Scientist: The target is a TipAS antibiotic-recognition domain-containing protein from Planctomycetia: MNDAEIIPRSYQKWRECITVRCGFPLTRSFVTARLEELRNPKHPKTSEFAQKYGSEYLQQVISWFEQAERSAS

The starting binder is a nanobody: QVQLVESGGGLVQAGGSLRLSCAASGFTESINVMYWYRQAPGKEREWVAAISLSDGSTRYADSVKGRFTISRDNAKNTVYLQMNSLKPEDTAVYYCNVFILRSGGMIYEYWGQGTQVTVSA

The predicted pose of the binder on its target:
């Protein structure tokens, strides 16, 4: 069975994938933890992400988490 | 190596029961929601049921409510689909499905190979 990467192209699609399909609520604590990791260029998975998908998409994902952070209670 | 493996399919008469299993292995990230889908010959794949592995909540397609029950064993990363009062219309290949958020922020979709369920009149 083929695995498929899901590359959302909008905040709404991205948010749906996280909250509905993956099942993670975008709470402040969840978002803060993800941002700490993604903003760390020395973290192995952050550097792997940037190598595979480019630093522009990494910044896009960071900005979507930042947008979610502003909306979190 | 990541895998989703369905099992428990077979041939059963209308009114009968089957229990499907989906075992997830090789995943390094947590799996939070597991889904069952099915695809009958010549038709689009359709959603059947979902279960949250974090709080145990369940959801069902209208066509199976009251007849199918999804359940979990978090220690084994396994979900089950108990199918009762089976109808010929339930004949399909049944697939399990997950979405994974990897720690680098990327989202992946995985499907199992499927298990055939055949319900004879």
């Amino acid at each position: 069975m083929n695995d498929a990467e899901i590359i959302p192209r909008s905040y709404q699609k991205w948010r749906e994938c996280i909250t509905v399909r993956c099942g993670f609520p975008l709470t402040r604590s969840f978002v803060t933890a993800r941002l700490e990791e993604l903003r760390n260029p020395k973290h192995p998975k952050t550097s792997e992400f940037a190598q595979k998908y480019g630093s522009e998409y990494l910044q896009q994902v960071i900005s979507w988490f930042e947008q979610a952070e502003r909306s979190a209670s | 190596q990541v895998q989703l493996v369905e099992s428990g399919g077979g041939l059963v008469q209308a009114g009968g029961s089957l229990r499907l299993s989906c075992a997830a292995s090789g995943f390094t990230e947590s799996i939070n929601v597991m889904y069952w889908y099915r695809q009958a010959p010549g038709k689009e794949r359709e959603w059947v049921a979902a279960i949250s592995l974090s709080d145990g909540s369940t959801r069902y397609a209208d066509s199976v409510k009251g007849r199918f029950t999804i359940s979990r064993d978090n220690a084994k990363n396994t979900v089950y689909l108990q199918m009762n009062s089976l109808k010929p219309e339930d004949t399909a290949v049944y697939y399990c499905n997950v979405f994974i958020l990897r720690s680098g922020g990327m989202i992946y979709e995985y499907w199992g190979q499927g298990t055939q369920v055949t319900v004879s009149a």

Where do they meet?

Colleague: With each chain numbered sequentially, the binder's CDR3 pairs backbones with the target's Ala4 and Ile6 and lies against helical residues including Ile18, Phe49 and Tyr53. CDR1 meets the target from Val20 to Phe24. All structures and outcomes here are computed, not measured.

Scientist: Is the binder's Gly105 to Ala mutant predicted to bind more strongly?

Colleague: Yes, it appears to. In CDR3, glycine only grazes the target's Leu38, Phe49 and Val61, whereas alanine's methyl rests against Leu38 and Phe49, probably filling a small hydrophobic gap. Elsewhere, the binder's Glu109 gains a salt bridge to the target's Arg21, and its Asn32 loses a hydrogen bond. This becomes the template.

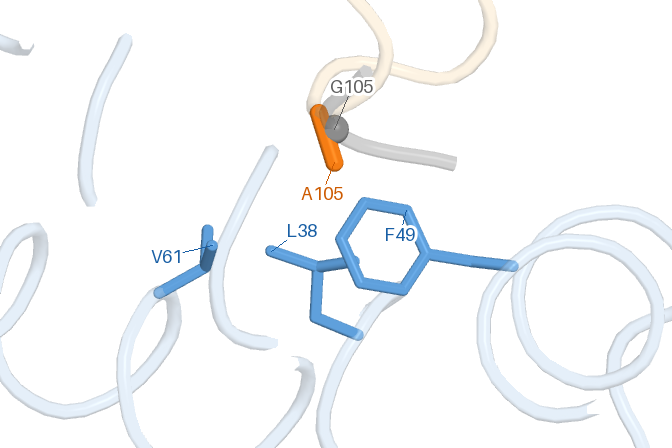
Gly105 to Ala beside Leu38, Phe49 and Val61, with the old side chain gray, the new one orange and target residues blue. Each close-up shows one of several predicted models, with close polar atoms joined by dashes; some don't hold up in repeat predictions, and the text doesn't count them.

Scientist: Up, down or flat: what is predicted for Tyr110 to Trp?

Colleague: Sharply down. Tyrosine ends CDR3 against the target's Asp3, and tryptophan also reaches Met1. Despite new hydrogen bonds elsewhere, the binder's Asn97, Phe99 and Leu101 lose contacts, suggesting that the larger ring displaces the loop.

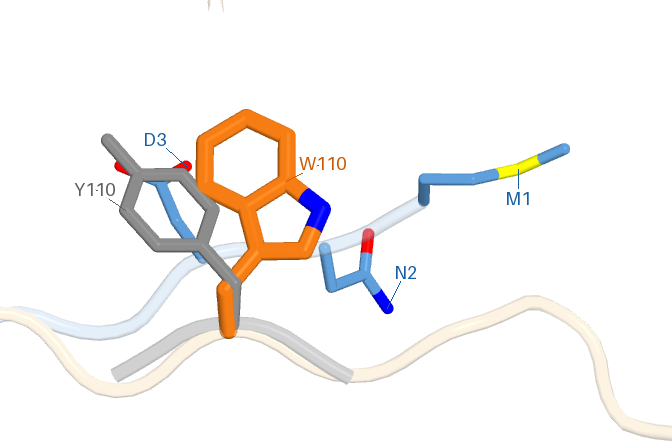
Tyr110 to Trp beside the target's Met1, Asn2 and Asp3.

Scientist: Which way does predicted binding move with Ser103 to Leu?

Colleague: Upward, by a lot. This CDR3 serine touches the target's Lys45. Leucine adds Glu48 and Phe49, plausibly covering the aromatic ring and the charged residues' carbon stems. The binder's Tyr108 trades a hydrogen bond to Lys52 for bonds to Glu5 and Tyr53, while its Glu109 loses the salt bridge. Leu103 joins Ala105 in the template.

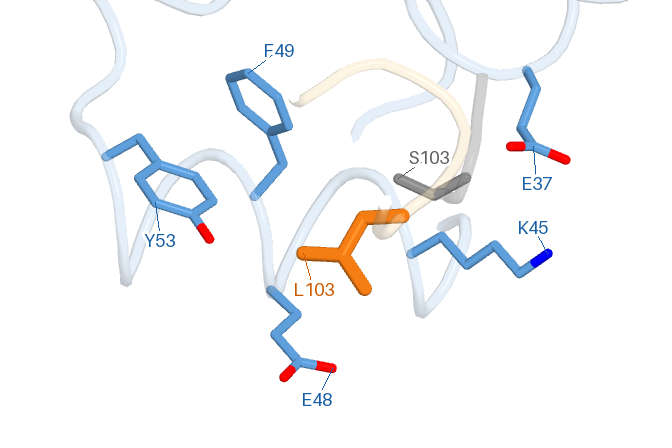
Ser103 to Leu beside the target's Lys45, Glu48 and Phe49.

Scientist: Is Glu109 to Ile a help, a hindrance or neither?

Colleague: A predicted hindrance. Both residues pair this stretch of CDR3 with the target's Ala4 backbone and touch Ile6. Isoleucine adds packing against Ala4, but the binder's Asn97 loses its hydrogen bond to the target's Arg21. Perhaps that arginine prefers an acidic neighbor.

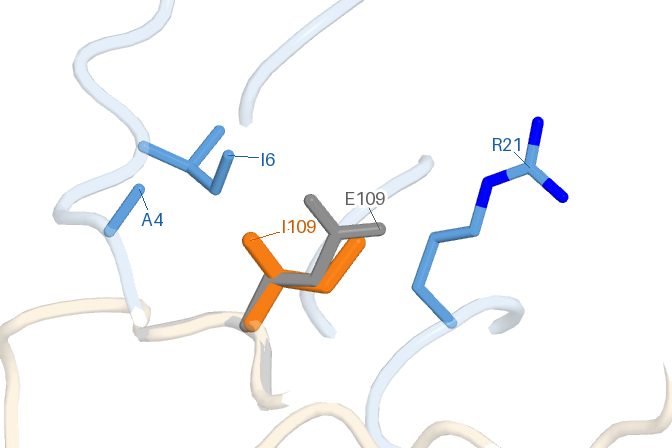
Glu109 to Ile beside the target's Ala4, Ile6 and Arg21.

Scientist: Would Leu101 to Ile be a gain or a loss?

Colleague: A large predicted loss. Either side chain sits in CDR3 against the target's Ile18, Cys22 and Phe24, so the contacts don't explain it. Isoleucine branches closer to the backbone and may fit this hydrophobic patch less well.

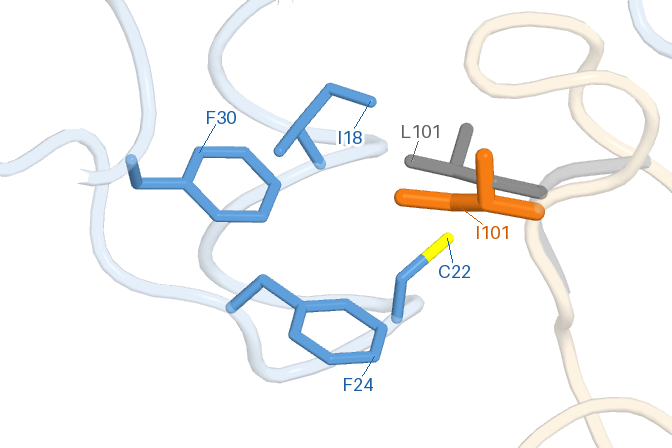
Leu101 to Ile among the target's Ile18, Cys22, Phe24 and Phe30.

Scientist: Where does Val33 to Ser stand relative to the template?

Colleague: Behind it, in the predictions. This CDR1 position only brushes the target from Val20 to Gly23, before and after. With contacts unchanged, valine's role may be to support the binder's own loop.

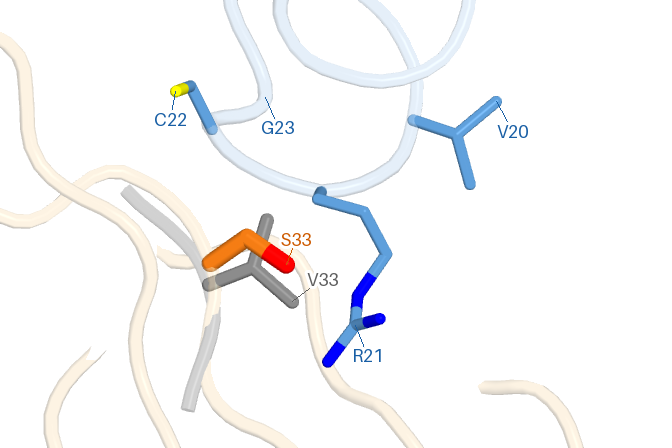
Val33 to Ser near the target's Val20 through Gly23.

Scientist: Is Val33 to Trp predicted to bind more strongly?

Colleague: No, much more weakly. Tryptophan remains just as peripheral, while the binder's Asn32 loses packing against the target's Gly23, and its Tyr35 against Arg21. The bulk probably disturbs these neighbors.

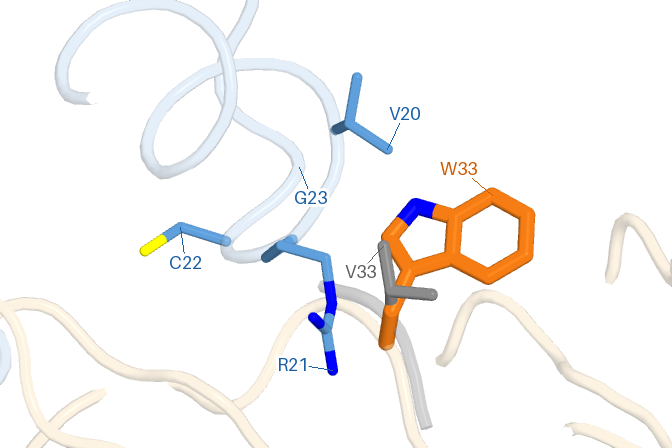
Val33 to Trp near the target's Val20 through Gly23.

Scientist: Up, down or flat for Glu109 to Phe?

Colleague: Predicted binding goes down. Like isoleucine, phenylalanine keeps the backbone pairing and touches the target's Ala4 and Ile6. Now the binder's Tyr37 and Asn97 both lose hydrogen bonds to Arg21, again suggesting that glutamate helps maintain a polar setting for it.

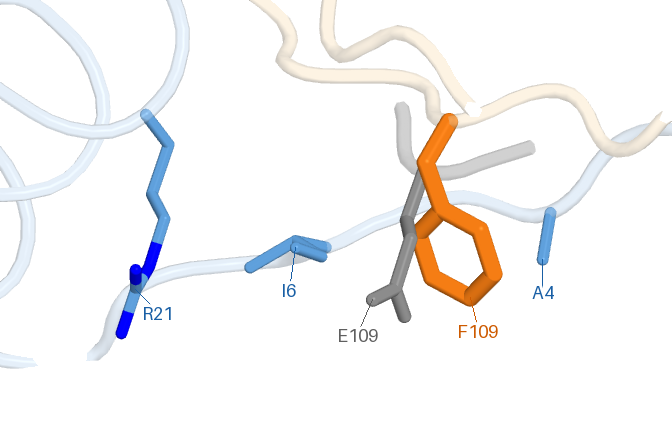
Glu109 to Phe beside the target's Ala4, Ile6 and Arg21.

Scientist: Which direction does Tyr35 to Asp take it?

Colleague: Steeply downward, computationally. The CDR1 tyrosine lies against the target's Arg21 and hydrogen-bonds to the Val20 backbone. With aspartate, no reliable binding arrangement emerges. A short acid presumably cannot replace the ring's broad surface, even beside an arginine.

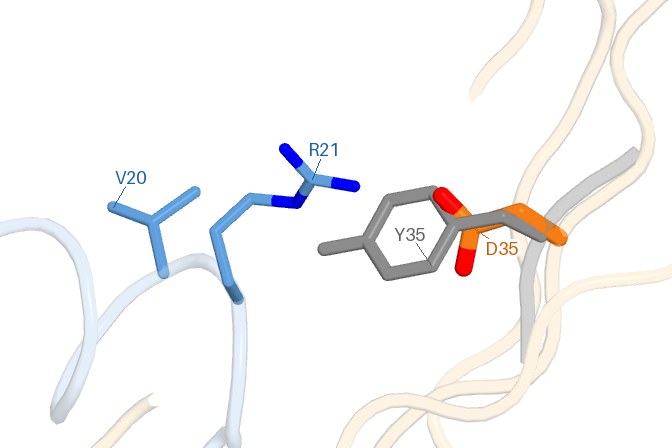
Tyr35 to Asp, overlaid on the template's pose, beside the target's Val20 and Arg21.

Scientist: What is the verdict on Ala105 to Tyr?

Colleague: It is expected to hinder binding. Tyrosine keeps alanine's contacts with the target's Leu38 and Phe49 and adds Arg34, Lys45 and Phe65. However, the binder's Leu103 loses Glu48 and Phe49, and its Met106 loses Tyr57. A methyl seems to fit where a ring crowds its neighbors.

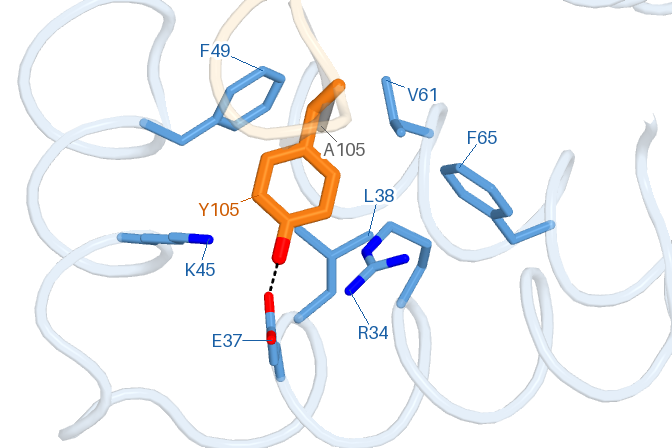
Ala105 to Tyr among the target's Arg34, Leu38, Lys45, Phe49 and Phe65.

Scientist: A gain or a loss for Tyr110 to Asn?

Colleague: A predicted loss. Tyrosine now rests against the target's Met1 and Asp3. Asparagine instead hydrogen-bonds to Asp3 and the Asn2 backbone. Such bonds compete with water and may not repay the lost ring; tyrosine seems to balance coverage and size.

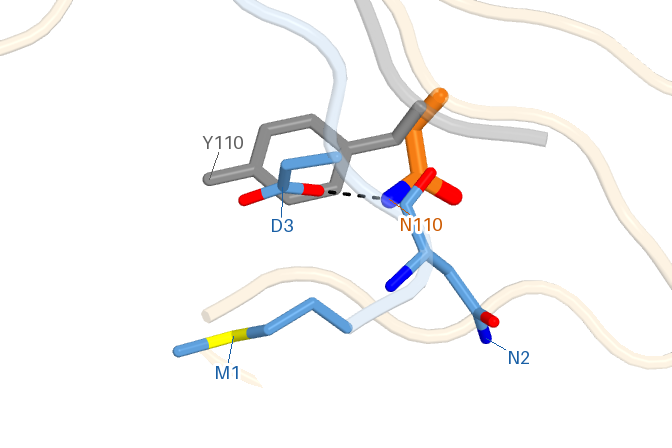
Tyr110 to Asn beside the target's Met1, Asn2 and Asp3.

Scientist: Where does Ile100 to Met stand?

Colleague: It is modelled behind the template. Both residues, in CDR3, scarcely reach the target's Cys22. The binder's Tyr35 gains a hydrogen bond to the Arg21 backbone, so the contacts don't account for the decline.

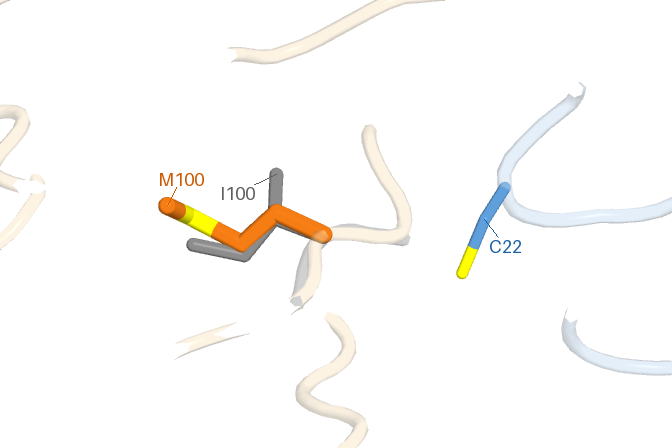
Ile100 to Met near the target's Cys22.

Scientist: Is Ile100 to Val predicted to bind more strongly?

Colleague: No, it appears comparable, and isoleucine stays. Contact with the target's Cys22 remains marginal. Valine shares isoleucine's branching next to the backbone, which methionine lacks, so that feature may steady the loop.

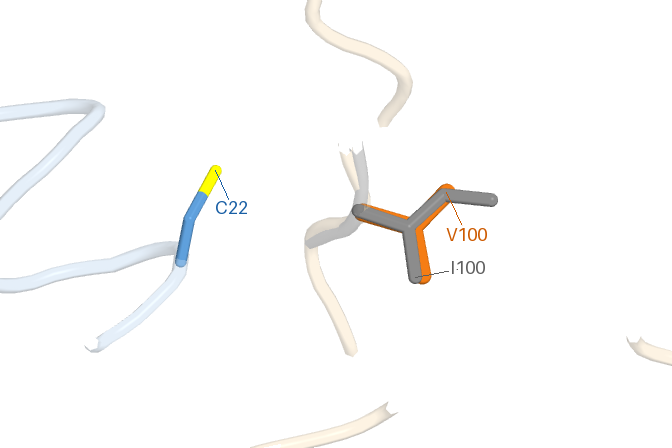
Ile100 to Val near the target's Cys22.

Scientist: Up, down or flat with Gly104 to Glu?

Colleague: Down, by prediction. The CDR3 backbone keeps its hydrogen bond to the target's Arg34, and glutamate adds salt bridges to Arg34 and Lys45. But it also approaches the target's Glu37. That repulsion, or losing glycine's flexibility, may outweigh the bridges.

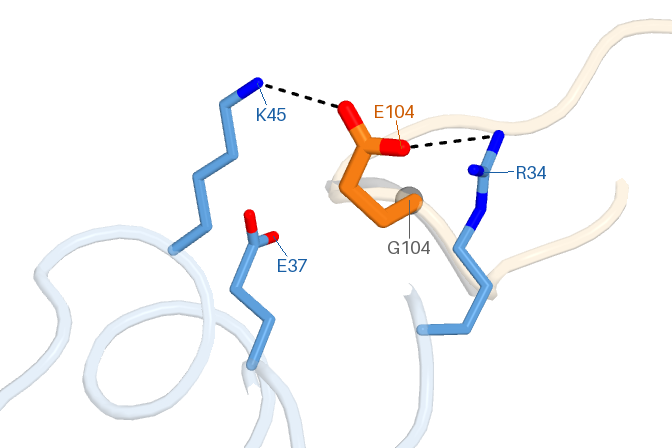
Gly104 to Glu among the target's Arg34, Glu37 and Lys45.

Scientist: Which way does Leu101 to Ala go?

Colleague: Far downward in the modelling, with no dependable placement of the binder. Alanine is probably too short to cover the target's Ile18, Cys22 and Phe24 as leucine does. Given the isoleucine mutant, both size and shape seem to matter.

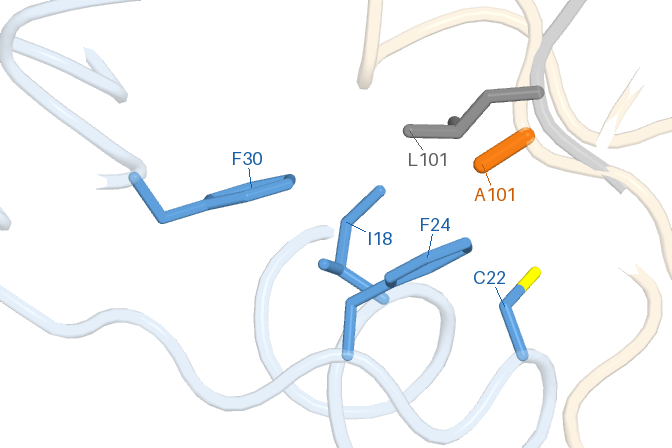
Leu101 to Ala with the target's Ile18, Cys22, Phe24 and Phe30.

Scientist: Does the Tyr35 to Trp replacement help, hinder or neither?

Colleague: It is predicted to help. Tryptophan keeps tyrosine's packing against the target's Arg21, extends it to Val20, and hydrogen-bonds to the backbone of Arg21 instead of Val20. The broader ring is a likely reason, consistent with the aspartate result. Trp35 enters the template.

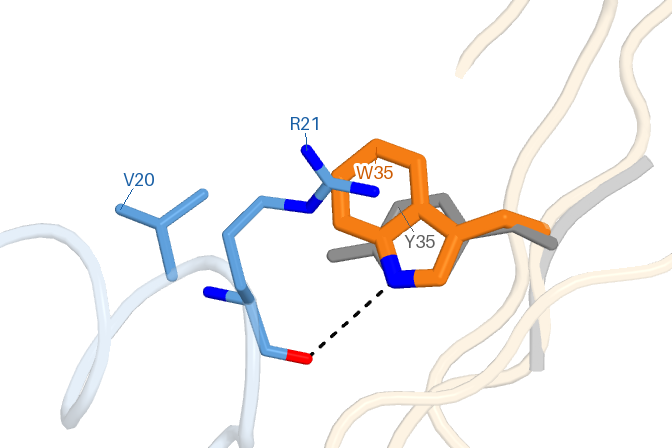
Tyr35 to Trp beside the target's Val20 and Arg21.

Scientist: Would Asn32 to Tyr be a gain or a loss?

Colleague: A large computed loss. This CDR1 asparagine nestles against the target's Gly23 and Phe24, while tyrosine retains only Phe24. The ring may be too big to sit close to that loop.

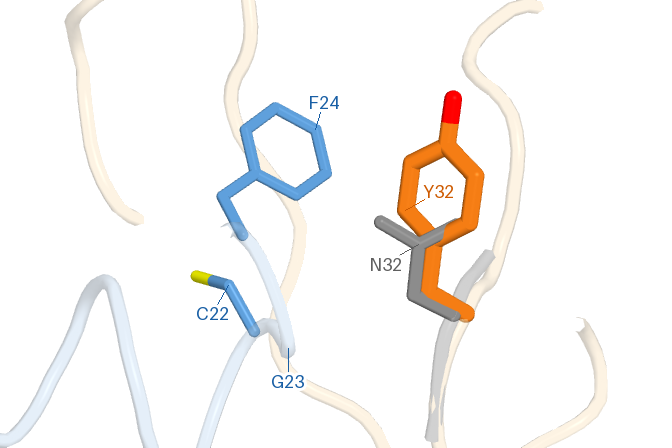
Asn32 to Tyr beside the target's Cys22, Gly23 and Phe24.

Scientist: Which design is best overall?

Colleague: The one combining Gly105 to Ala, Ser103 to Leu and Tyr35 to Trp. It is predicted to bind far better than the start, with a confidently modelled interface.

Its sequence is: QVQLVESGGGLVQAGGSLRLSCAASGFTESINVMWWYRQAPGKEREWVAAISLSDGSTRYADSVKGRFTISRDNAKNTVYLQMNSLKPEDTAVYYCNVFILRLGAMIYEYWGQGTQVTVSA

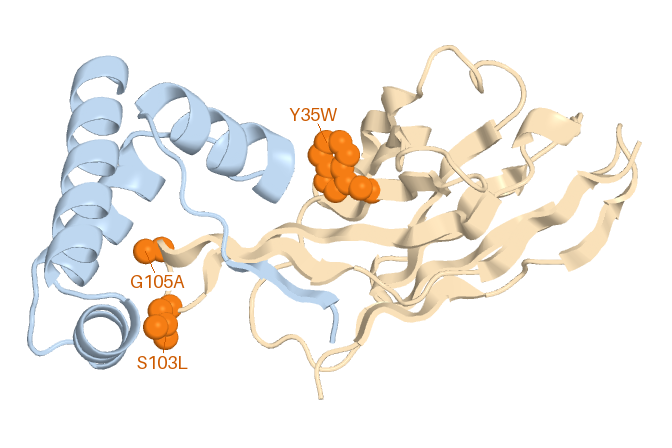
The final complex, with the target pale blue, the binder pale orange and the changed side chains as orange spheres.

Scientist: So what does this target want from a binder?

Colleague: The predictions favor closely fitted hydrophobic side chains. The binder's Leu101 covers the target's Ile18, Cys22 and Phe24, its Leu103 and small Ala105 share Phe49, and its broad Trp35 covers Val20 and Arg21. Around these, the binder's Tyr37 and Asn97 hydrogen-bond to Arg21, while Ile107 and Glu109 pair backbones with the target's N-terminal segment.

They also favor keeping the binder's Asn32, Val33, Gly104, Glu109 and Tyr110, with isoleucine or valine at 100. Avoid large rings at 32, 33 and 105, tryptophan or asparagine at 110, hydrophobic replacements at 109, acids at 35 and 104, and shortening or reshaping Leu101. Extra contacts at one position often come with losses elsewhere, so judge each replacement by the whole interface.